# Substitutions in a nanobody against a UspA domain-containing protein

The target is a UspA domain-containing protein from Pteriomorphia, possibly a single domain of it.

Target sequence: MAEETPESRLSKNVVIAYDGSEHAKNAVKFYAEKLHMPGDHVFLVYSVEVSDVIQQGKVQSAPFSMDPEVFKDLVQKEVKRIQGELIEFAKYLRAMKLEGTVKSTHAQKPGEGILNIAKEVNASLIITGSRGQSKLRRTFLGSVSDYVMHHSPVPVLVCRREN

Starting nanobody, numbered sequentially along the chain: EVQLQASGGGLVQAGGSLRLSCAASGSISSSAEWAWYRQSPGKERELVAKSSRSSTDLADSVKGRFTISNDAAKNTVDLQMNSLKPEDTAVYYCNAEWLDSPPGNFEVRVVWGQGTQVTVSS

The predicted pose of the binder on its target:
């Protein structure tokens, strides 16, 4: 009888915050080399800061309405940009011989987006990249790791810089 | 959940031919990129061939001997392997990558099939 392997039955969903940066790539590499179990499903989550144009519930009215055709064009351009990013990120999953899904999400804070997807997919673990104390390069660590660590219902692993 | 099933492997003598086939358990985007990889004992898994709607690409070591083709209507990709050599002995894996674009949300899926053994004897 063709049944699930023991590894498939014990599989877990892992969310990895991913923006294509070297820190994010290092986090995926660490997972692939040190933590990966056969049967795991990996979610690389690209949490995009909200464009008010796209999220109507939070858009404030300008002094005048946007032309519907201009709005449609802006949305289409953002959609194409995000699709392109996801395709590039998926190439990294393939290069690491990982099976999984690259997802985008929109949130005002990147960490909120990560947690939303983690809840949606019932993740067992959230992994984030990290970086040093450079004020110009702290955005990902400062916004994602702090928020996720304080609000996550599941374990969080912060991968520290390794170059 | 889409799963890939690879078949067609086996034992063949040098100079012989085999046709590998990989089928998806459900519909995959017609713009999906299919690939065949192989892994020989003691070596890293390497790309053999890729196929998308607009292009194909073959590893130098198999050009002129292998052909990749896909059938979007059947959700399959095939690898025709001719003039087989002992160094082609490996476990062959199919892989698919595609964009899934439901309204308001986007995802790219990467799925691997189980390996199928190809053994080429002298």
């Amino acid at each position: 009888m063709a049944e699930e392997t023991p590894e498939s039955r014990l599989s877990k969903n892992v969310v990895i915050a991913y923006d294509g940066s070297e820190h994010a790539k290092n986090a995926v590499k660490f997972y692939a080399e040190k933590l990966h179990m056969p049967g795991d499903h990996v979610f690389l989550v690209y949490s995009v800061e909200v464009s008010d144009v796209i999220q109507q519930g939070k858009v404030q009215s300008a002094p005048f309405s946007m032309d519907p055709e201009v709005f449609k064009d802006l949305v289409q351009k953002e959609v194409k940009r995000i699709q392109g990013e996801l395709i590039e990120f998926a190439k990294y999953l393939r290069a690491m011989k990982l099976e999984g899904t690259v997802k985008s999400t929109h949130a005002q804070k990147p960490g909120e987006g990560i947690l939303n997807i983690a809840k949606e997919v019932n993740a067992s673990l959230i992994i984030t990249g990290s970086r040093g104390q450079s004020k110009l390069r702290r955005t990902f660590l400062g916004s994602v790791s702090d928020y996720v660590m304080h609000h996550s219902p599941v374990p969080v692993l912060v991968c520290r810089r390794e170059n | 959940e889409v799963q890939l099933q690879a078949s067609g492997g086996g034992l063949v003598q040098a100079g012989g031919s085999l046709r590998l086939s990989c089928a998806a358990s459900g519909s995959i985007s017609s713009s999906a990129e299919w690939a065949w990889y192989r892994q020989s004992p003691g070596k890293e898994r390497e790309l053999v061939a890729k196929s998308s709607r607009s292009s194909t690409d073959l590893a130098d070591s198999v050009k002129g001997r292998f052909t990749i083709s896909n059938d979007a209507a059947k959700n399959t990709v095939d690898l025709q392997m001719n003039s087989l050599k002992p160094e082609d002995t490996a476990v062959y894996y199919c892989n698919a990558e595609w964009l899934d674009s439901p309204p308001g949300n986007f995802e790219v899926r990467v799925v691997w099939g189980q390996g199928t053994q190809v053994t080429v004897s002298s």

Every structure and outcome here is computed by a prediction model, and no binding was measured.

## 1. E97D

E97D, in the nanobody's CDR3, is predicted to be harmless. Glutamate rests against target A90 and forms a salt bridge with target R94. The shorter aspartate keeps the bridge but loses A90, so that contact seems dispensable. The starting nanobody remains the best design so far.

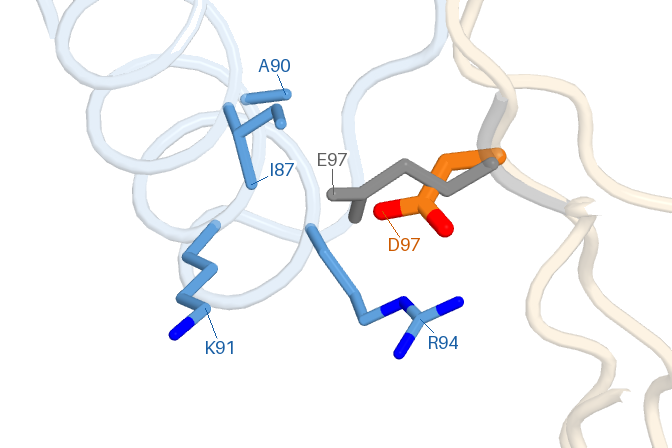
E97D beside target A90, K91 and R94, with the old side chain gray, the new one orange and target residues blue. These views use one predicted model apiece and draw its polar contacts as dashes; some don't hold up in repeat predictions, and the text doesn't count them.

## 2. F106L

With F106L in CDR3, predicted affinity is about the same. Phenylalanine lies against V79 and Q83 on a target helix, while leucine meets I82 and Q83. Both form a backbone hydrogen bond with target S104, and the aromatic ring appears unnecessary. The substitution is not kept.

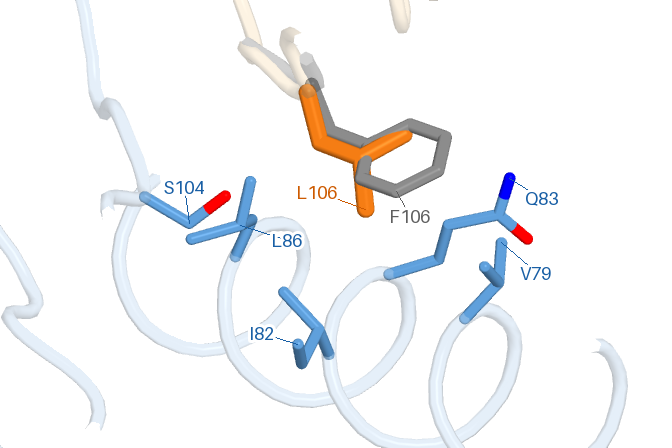
F106L near target V79, I82, Q83 and S104.

## 3. V110F

The CDR3 mutant V110F is predicted to bind much more weakly and is discarded. Valine nestles among target A90, L93 and R94 while its backbone pairs with target G100. With phenylalanine, the model cannot place the nanobody reliably. The ring is probably too large for this space between helix and strand.

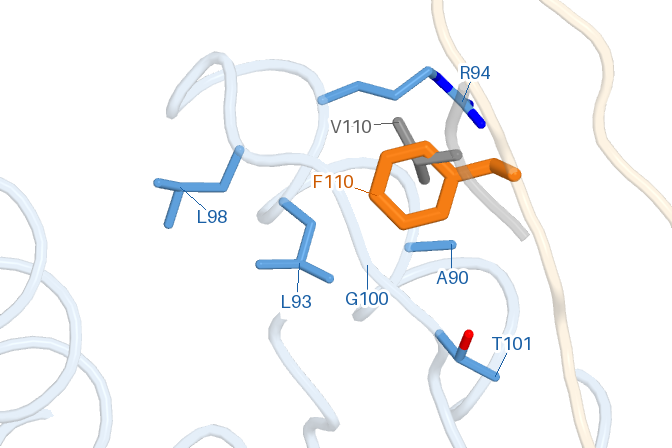
V110F among target A90, L93, R94 and G100.

## 4. N95R/F106L

N95R/F106L is predicted to be very harmful, and neither substitution is kept. N95, at the base of CDR3, lies against target R94 and hydrogen-bonds to it, but the mutant has no dependable binding arrangement. Since F106L alone made little difference, suspicion falls on N95R, which would put a long, positive side chain beside the target's arginine.

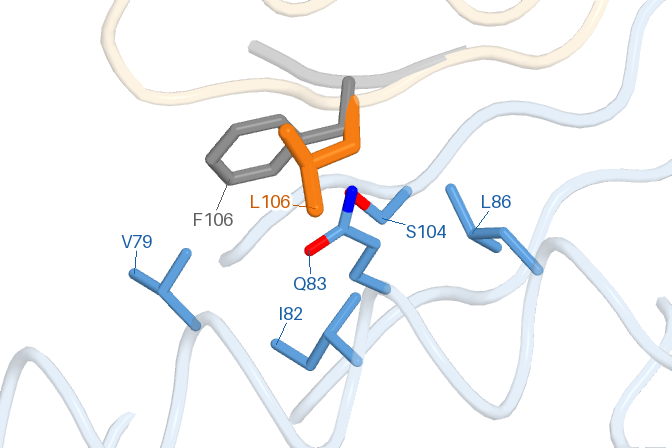
The F106L substitution of this mutant, near target V79, Q83 and S104.

## 5. S101N

S101N leaves predicted binding essentially unchanged. Neither serine nor asparagine makes lasting contact with the target from this CDR3 position, which likely explains the indifference. Serine stays.

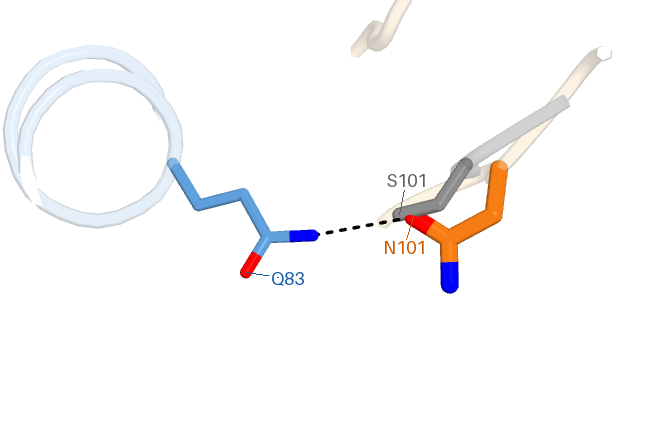
S101N with target Q83.

## 6. V108P/V110P

Predicted binding is far weaker for V108P/V110P. The CDR3 valines contact the target helix, V108 at L86, I87 and A90, and their backbones pair with target V102 and G100. The mutant yields no trustworthy complex. Proline lacks an amide hydrogen and constrains the chain, so it plausibly disrupts this strand pairing, though either substitution could be responsible. Both valines stay.

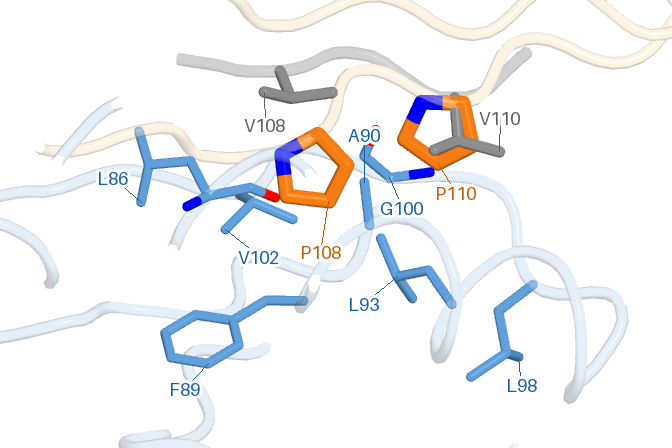
V108P/V110P laid onto the earlier design's pose, near target L86, A90, G100 and V102.

## 7. V108A

V108A is predicted to bind more tightly and becomes the best design so far. Alanine gives up target I87 and A90 but retains L86 and the backbone bond to V102. Elsewhere, nanobody E97 gains a hydrogen bond to the backbone of target K91. The smaller side chain may let the loop settle differently in this design, although the contacts do not establish a cause.

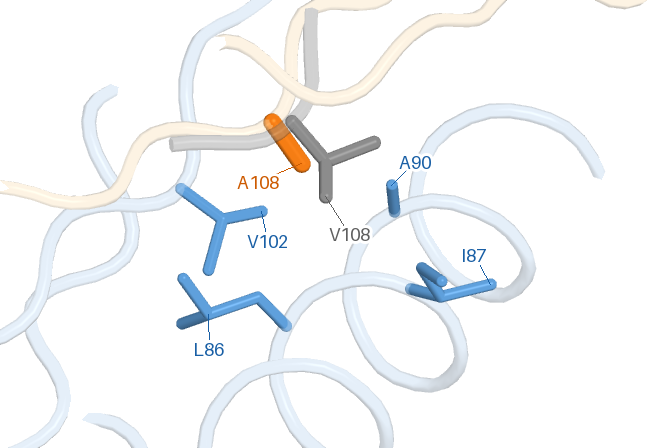
V108A beside target L86, I87, A90 and V102.

## 8. N105D/V111I

N105D/V111I, both in CDR3, is predicted to be harmless. N105 only grazes target K103 and S104, and aspartate finds no steady partner. Isoleucine turns a faint contact with target E99 into a closer one. Nanobody E33 gains a salt bridge to target K91, while nanobody E97 loses its hydrogen bond there. These shifts may offset one another, and the mutant is set aside.

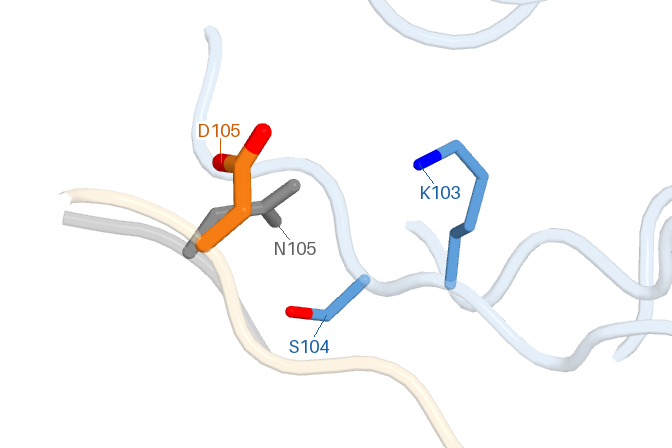
N105D near target K103 and S104.

## 9. A32F/E97M

Predicted affinity is higher with A32F/E97M, which becomes the best design so far. Methionine gives up glutamate's salt bridge to target R94 and its hydrogen bond to the K91 backbone, and lies along target A90, K91 and R94. The hydrocarbon stems of lysine and arginine can suit such a flexible, nonpolar partner. Position 32, in CDR1, has no consistent target contact before or after, but the credit cannot be assigned to either substitution alone.

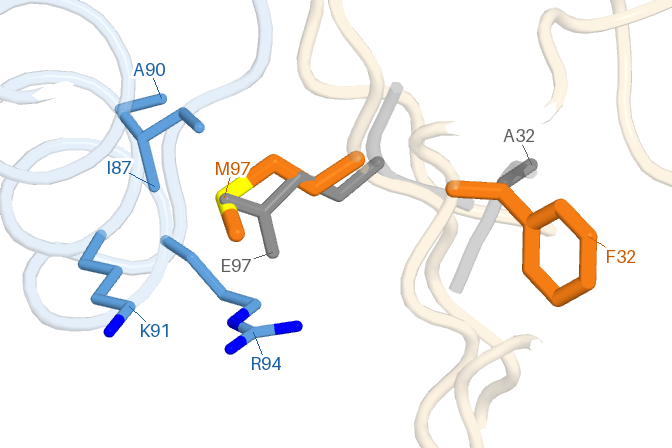
E97M and A32F, with target I87, A90, K91 and R94.

## 10. N95K/V111I

N95K/V111I is predicted to be severely harmful and is dropped. No credible complex emerges to show what replaces the hydrogen bond from nanobody N95 to target R94. V111I, beside target E99, was tolerated in an earlier pair, so lysine is the likelier cause. Like arginine, it brings extra length and positive charge close to R94.

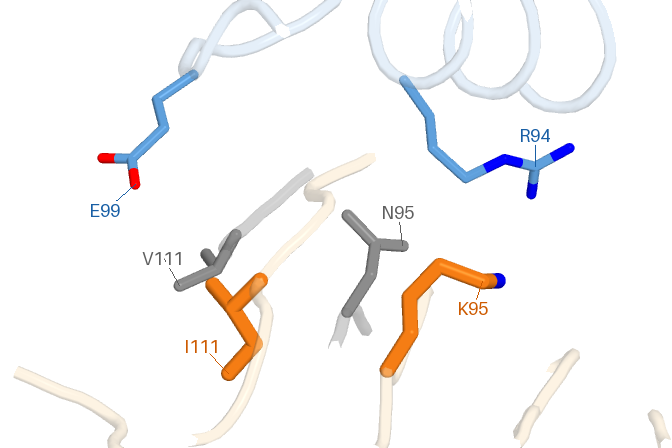
N95K/V111I with target R94 and E99.

## 11. D57E/A108V

Predicted binding hardly shifts with D57E/A108V. Position 57, in CDR2, has no stable target contact with either acid. Valine regains target I87 and A90, while nanobody M97 loses touch with target R94. Alanine's earlier advantage may therefore depend on the surrounding sequence. The best design so far keeps D57 and A108.

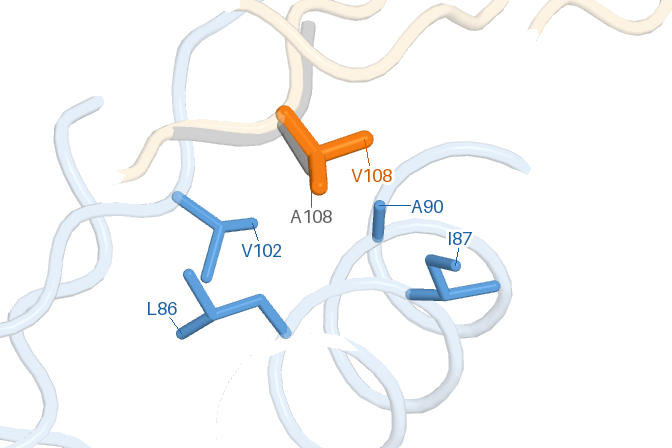
A108V beside target L86, I87, A90 and V102.

## 12. E107D

The CDR3 substitution E107D is predicted to be harmless. Both acids sit against T101 and K103 on the target strand and form a salt bridge with K103, so either length seems sufficient. Glutamate is retained.

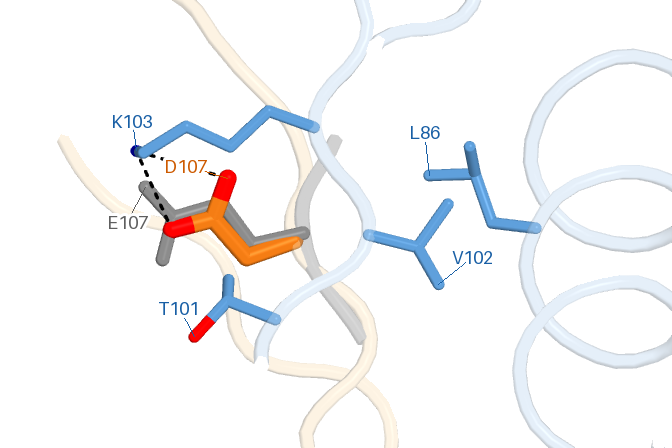
E107D with target T101 and K103.

## 13. M97L/F106L

M97L/F106L has about the same predicted affinity as the best design so far. L97 keeps target A90 and K91 but no longer reaches R94. F106, which by now contacts only target V79, gives way to a leucine that trades this contact for backbone hydrogen bonding to target S104. Neither substitution is carried forward.

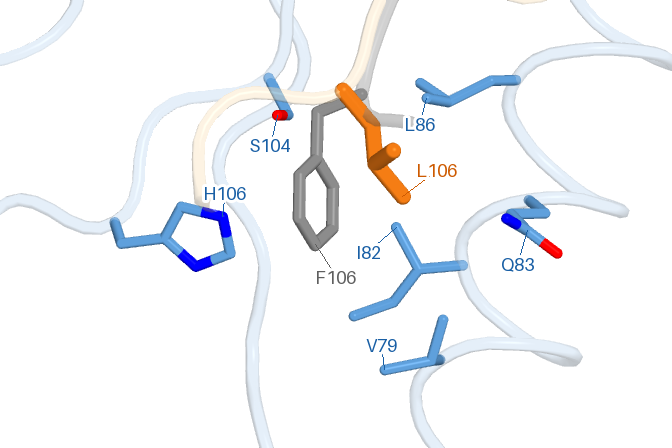
The F106L substitution of this mutant, near target V79, S104 and H106.

## 14. N95Q/M97E

N95Q/M97E is predicted to bind far more weakly and is rejected. Glutamine still touches target R94 but loses asparagine's hydrogen bond. Glutamate restores a salt bridge to R94 while giving up target A90 and K91, and nanobody E33 loses its own bridge to R94. Earlier designs accommodated E97, which suggests that even an uncharged extension at 95 disturbs this cluster, though the two effects are not separated.

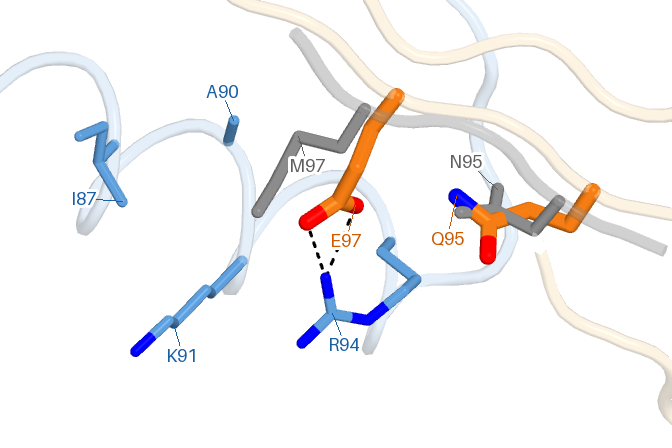
M97E and N95Q near target A90, K91 and R94.

## 15. F106L

On the current background, F106L alone is again predicted to be harmless. Leucine keeps target V79, adds I82 and hydrogen-bonds through its backbone to S104. The added contacts bring no clear predicted gain, so phenylalanine stays.

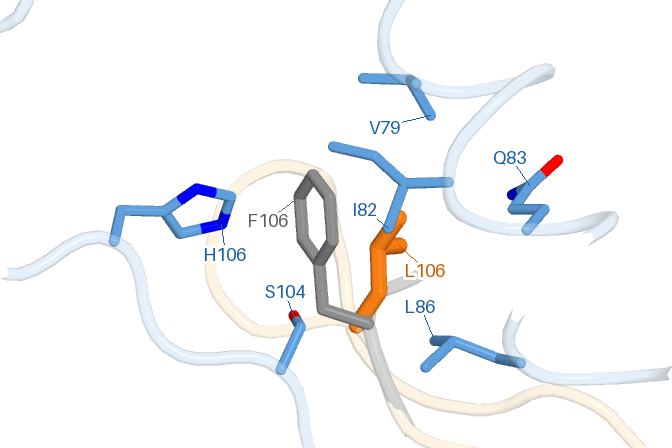
F106L with target V79, I82 and S104.

## 16. F106V/R109G

Predicted binding is similar with F106V/R109G. Valine exchanges target V79 for I82, Q83 and L86, and pairs with the S104 backbone. Glycine, also in CDR3, only skims the target where arginine leaned on T101, and nanobody E107 loses T101 too. Meanwhile, nanobody F32 reaches target I87, W98 meets target T101, and S101 hydrogen-bonds to target Q83. The rearrangement may compensate for the losses, but the mutant is not adopted.

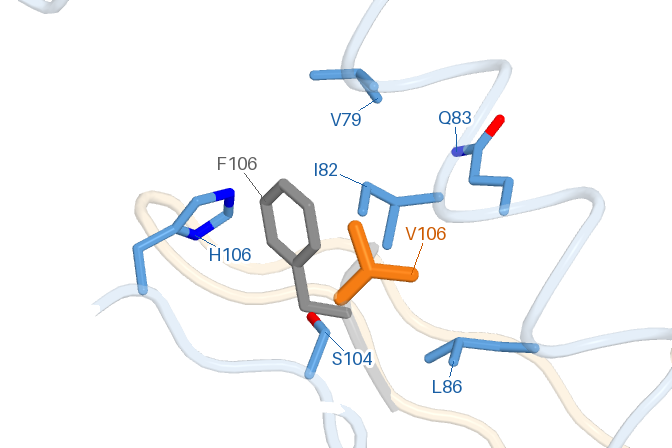
F106V near target V79, I82, Q83, L86 and S104.

## 17. N105R/R109H

N105R/R109H is predicted to bind more tightly and becomes the best design so far. Where asparagine had no persistent contact, arginine stretches along target K103 and S104 and forms a salt bridge with target E120, despite the nearby positive charge of K103. Histidine preserves the contact with target T101. The new bridge is a plausible source of the gain, but neither substitution was tested alone.

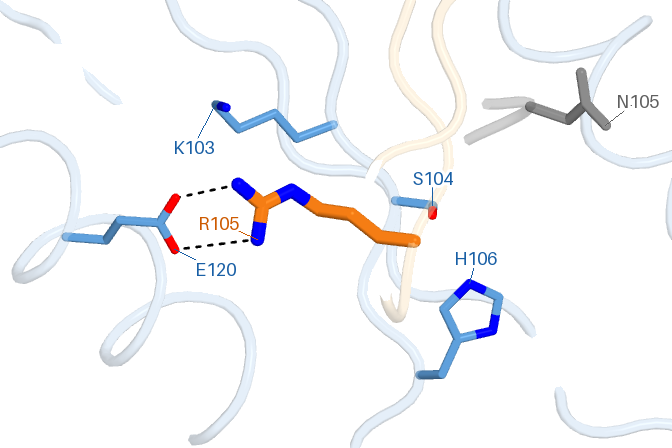
N105R with the old binder laid onto the new pose, near target K103, S104 and E120.

## The final design

The best design overall carries A32F/E97M/N105R/V108A/R109H. Its modelled interface is confident, and its predicted binding is far stronger than that of the starting nanobody.

Final sequence: EVQLQASGGGLVQAGGSLRLSCAASGSISSSFEWAWYRQSPGKERELVAKSSRSSTDLADSVKGRFTISNDAAKNTVDLQMNSLKPEDTAVYYCNAMWLDSPPGRFEAHVVWGQGTQVTVSS

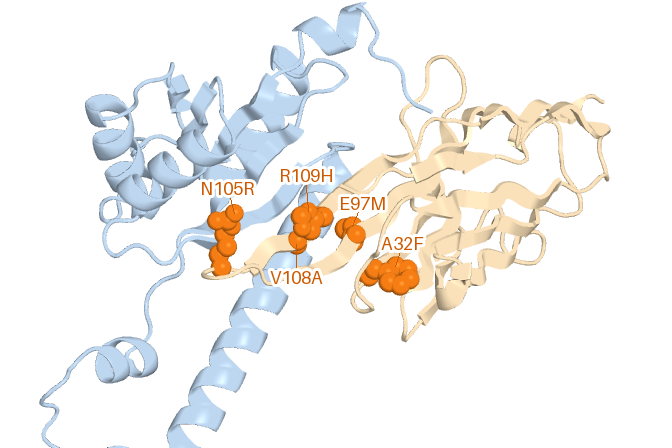
The whole final complex, with the target pale blue, the binder pale orange and side chains that differ from the start as orange spheres.

## What this target wants from a binder

The predictions favor a CDR3 that pairs with the target strand, through the backbones of nanobody positions 106, 108 and 110 and target S104, V102 and G100, while their side chains face the neighboring helix. Phenylalanine, leucine or valine is tolerated at 106. Position 108 suits alanine or valine, and 110 suits valine. Phenylalanine at 110 and paired prolines at 108 and 110 are best avoided.

Target R94 is the other focus, surrounded by nanobody E33, Y37, N95, M97 and W112. Framework residues W112 and R45 also cover the adjoining target loop at K97. The predictions favor keeping the compact asparagine at 95, since every mutant with arginine, lysine or glutamine there fared much worse, albeit alongside a second substitution. Position 97 accepts acidic or nonpolar side chains, with methionine part of an improved pair.

Along the strand, the predictions support an acid at nanobody 107 facing target K103 and, more tentatively, an arginine at 105 reaching target E120. Position 109 appears permissive, and the conservative changes at 57 and 101 offer no evident benefit.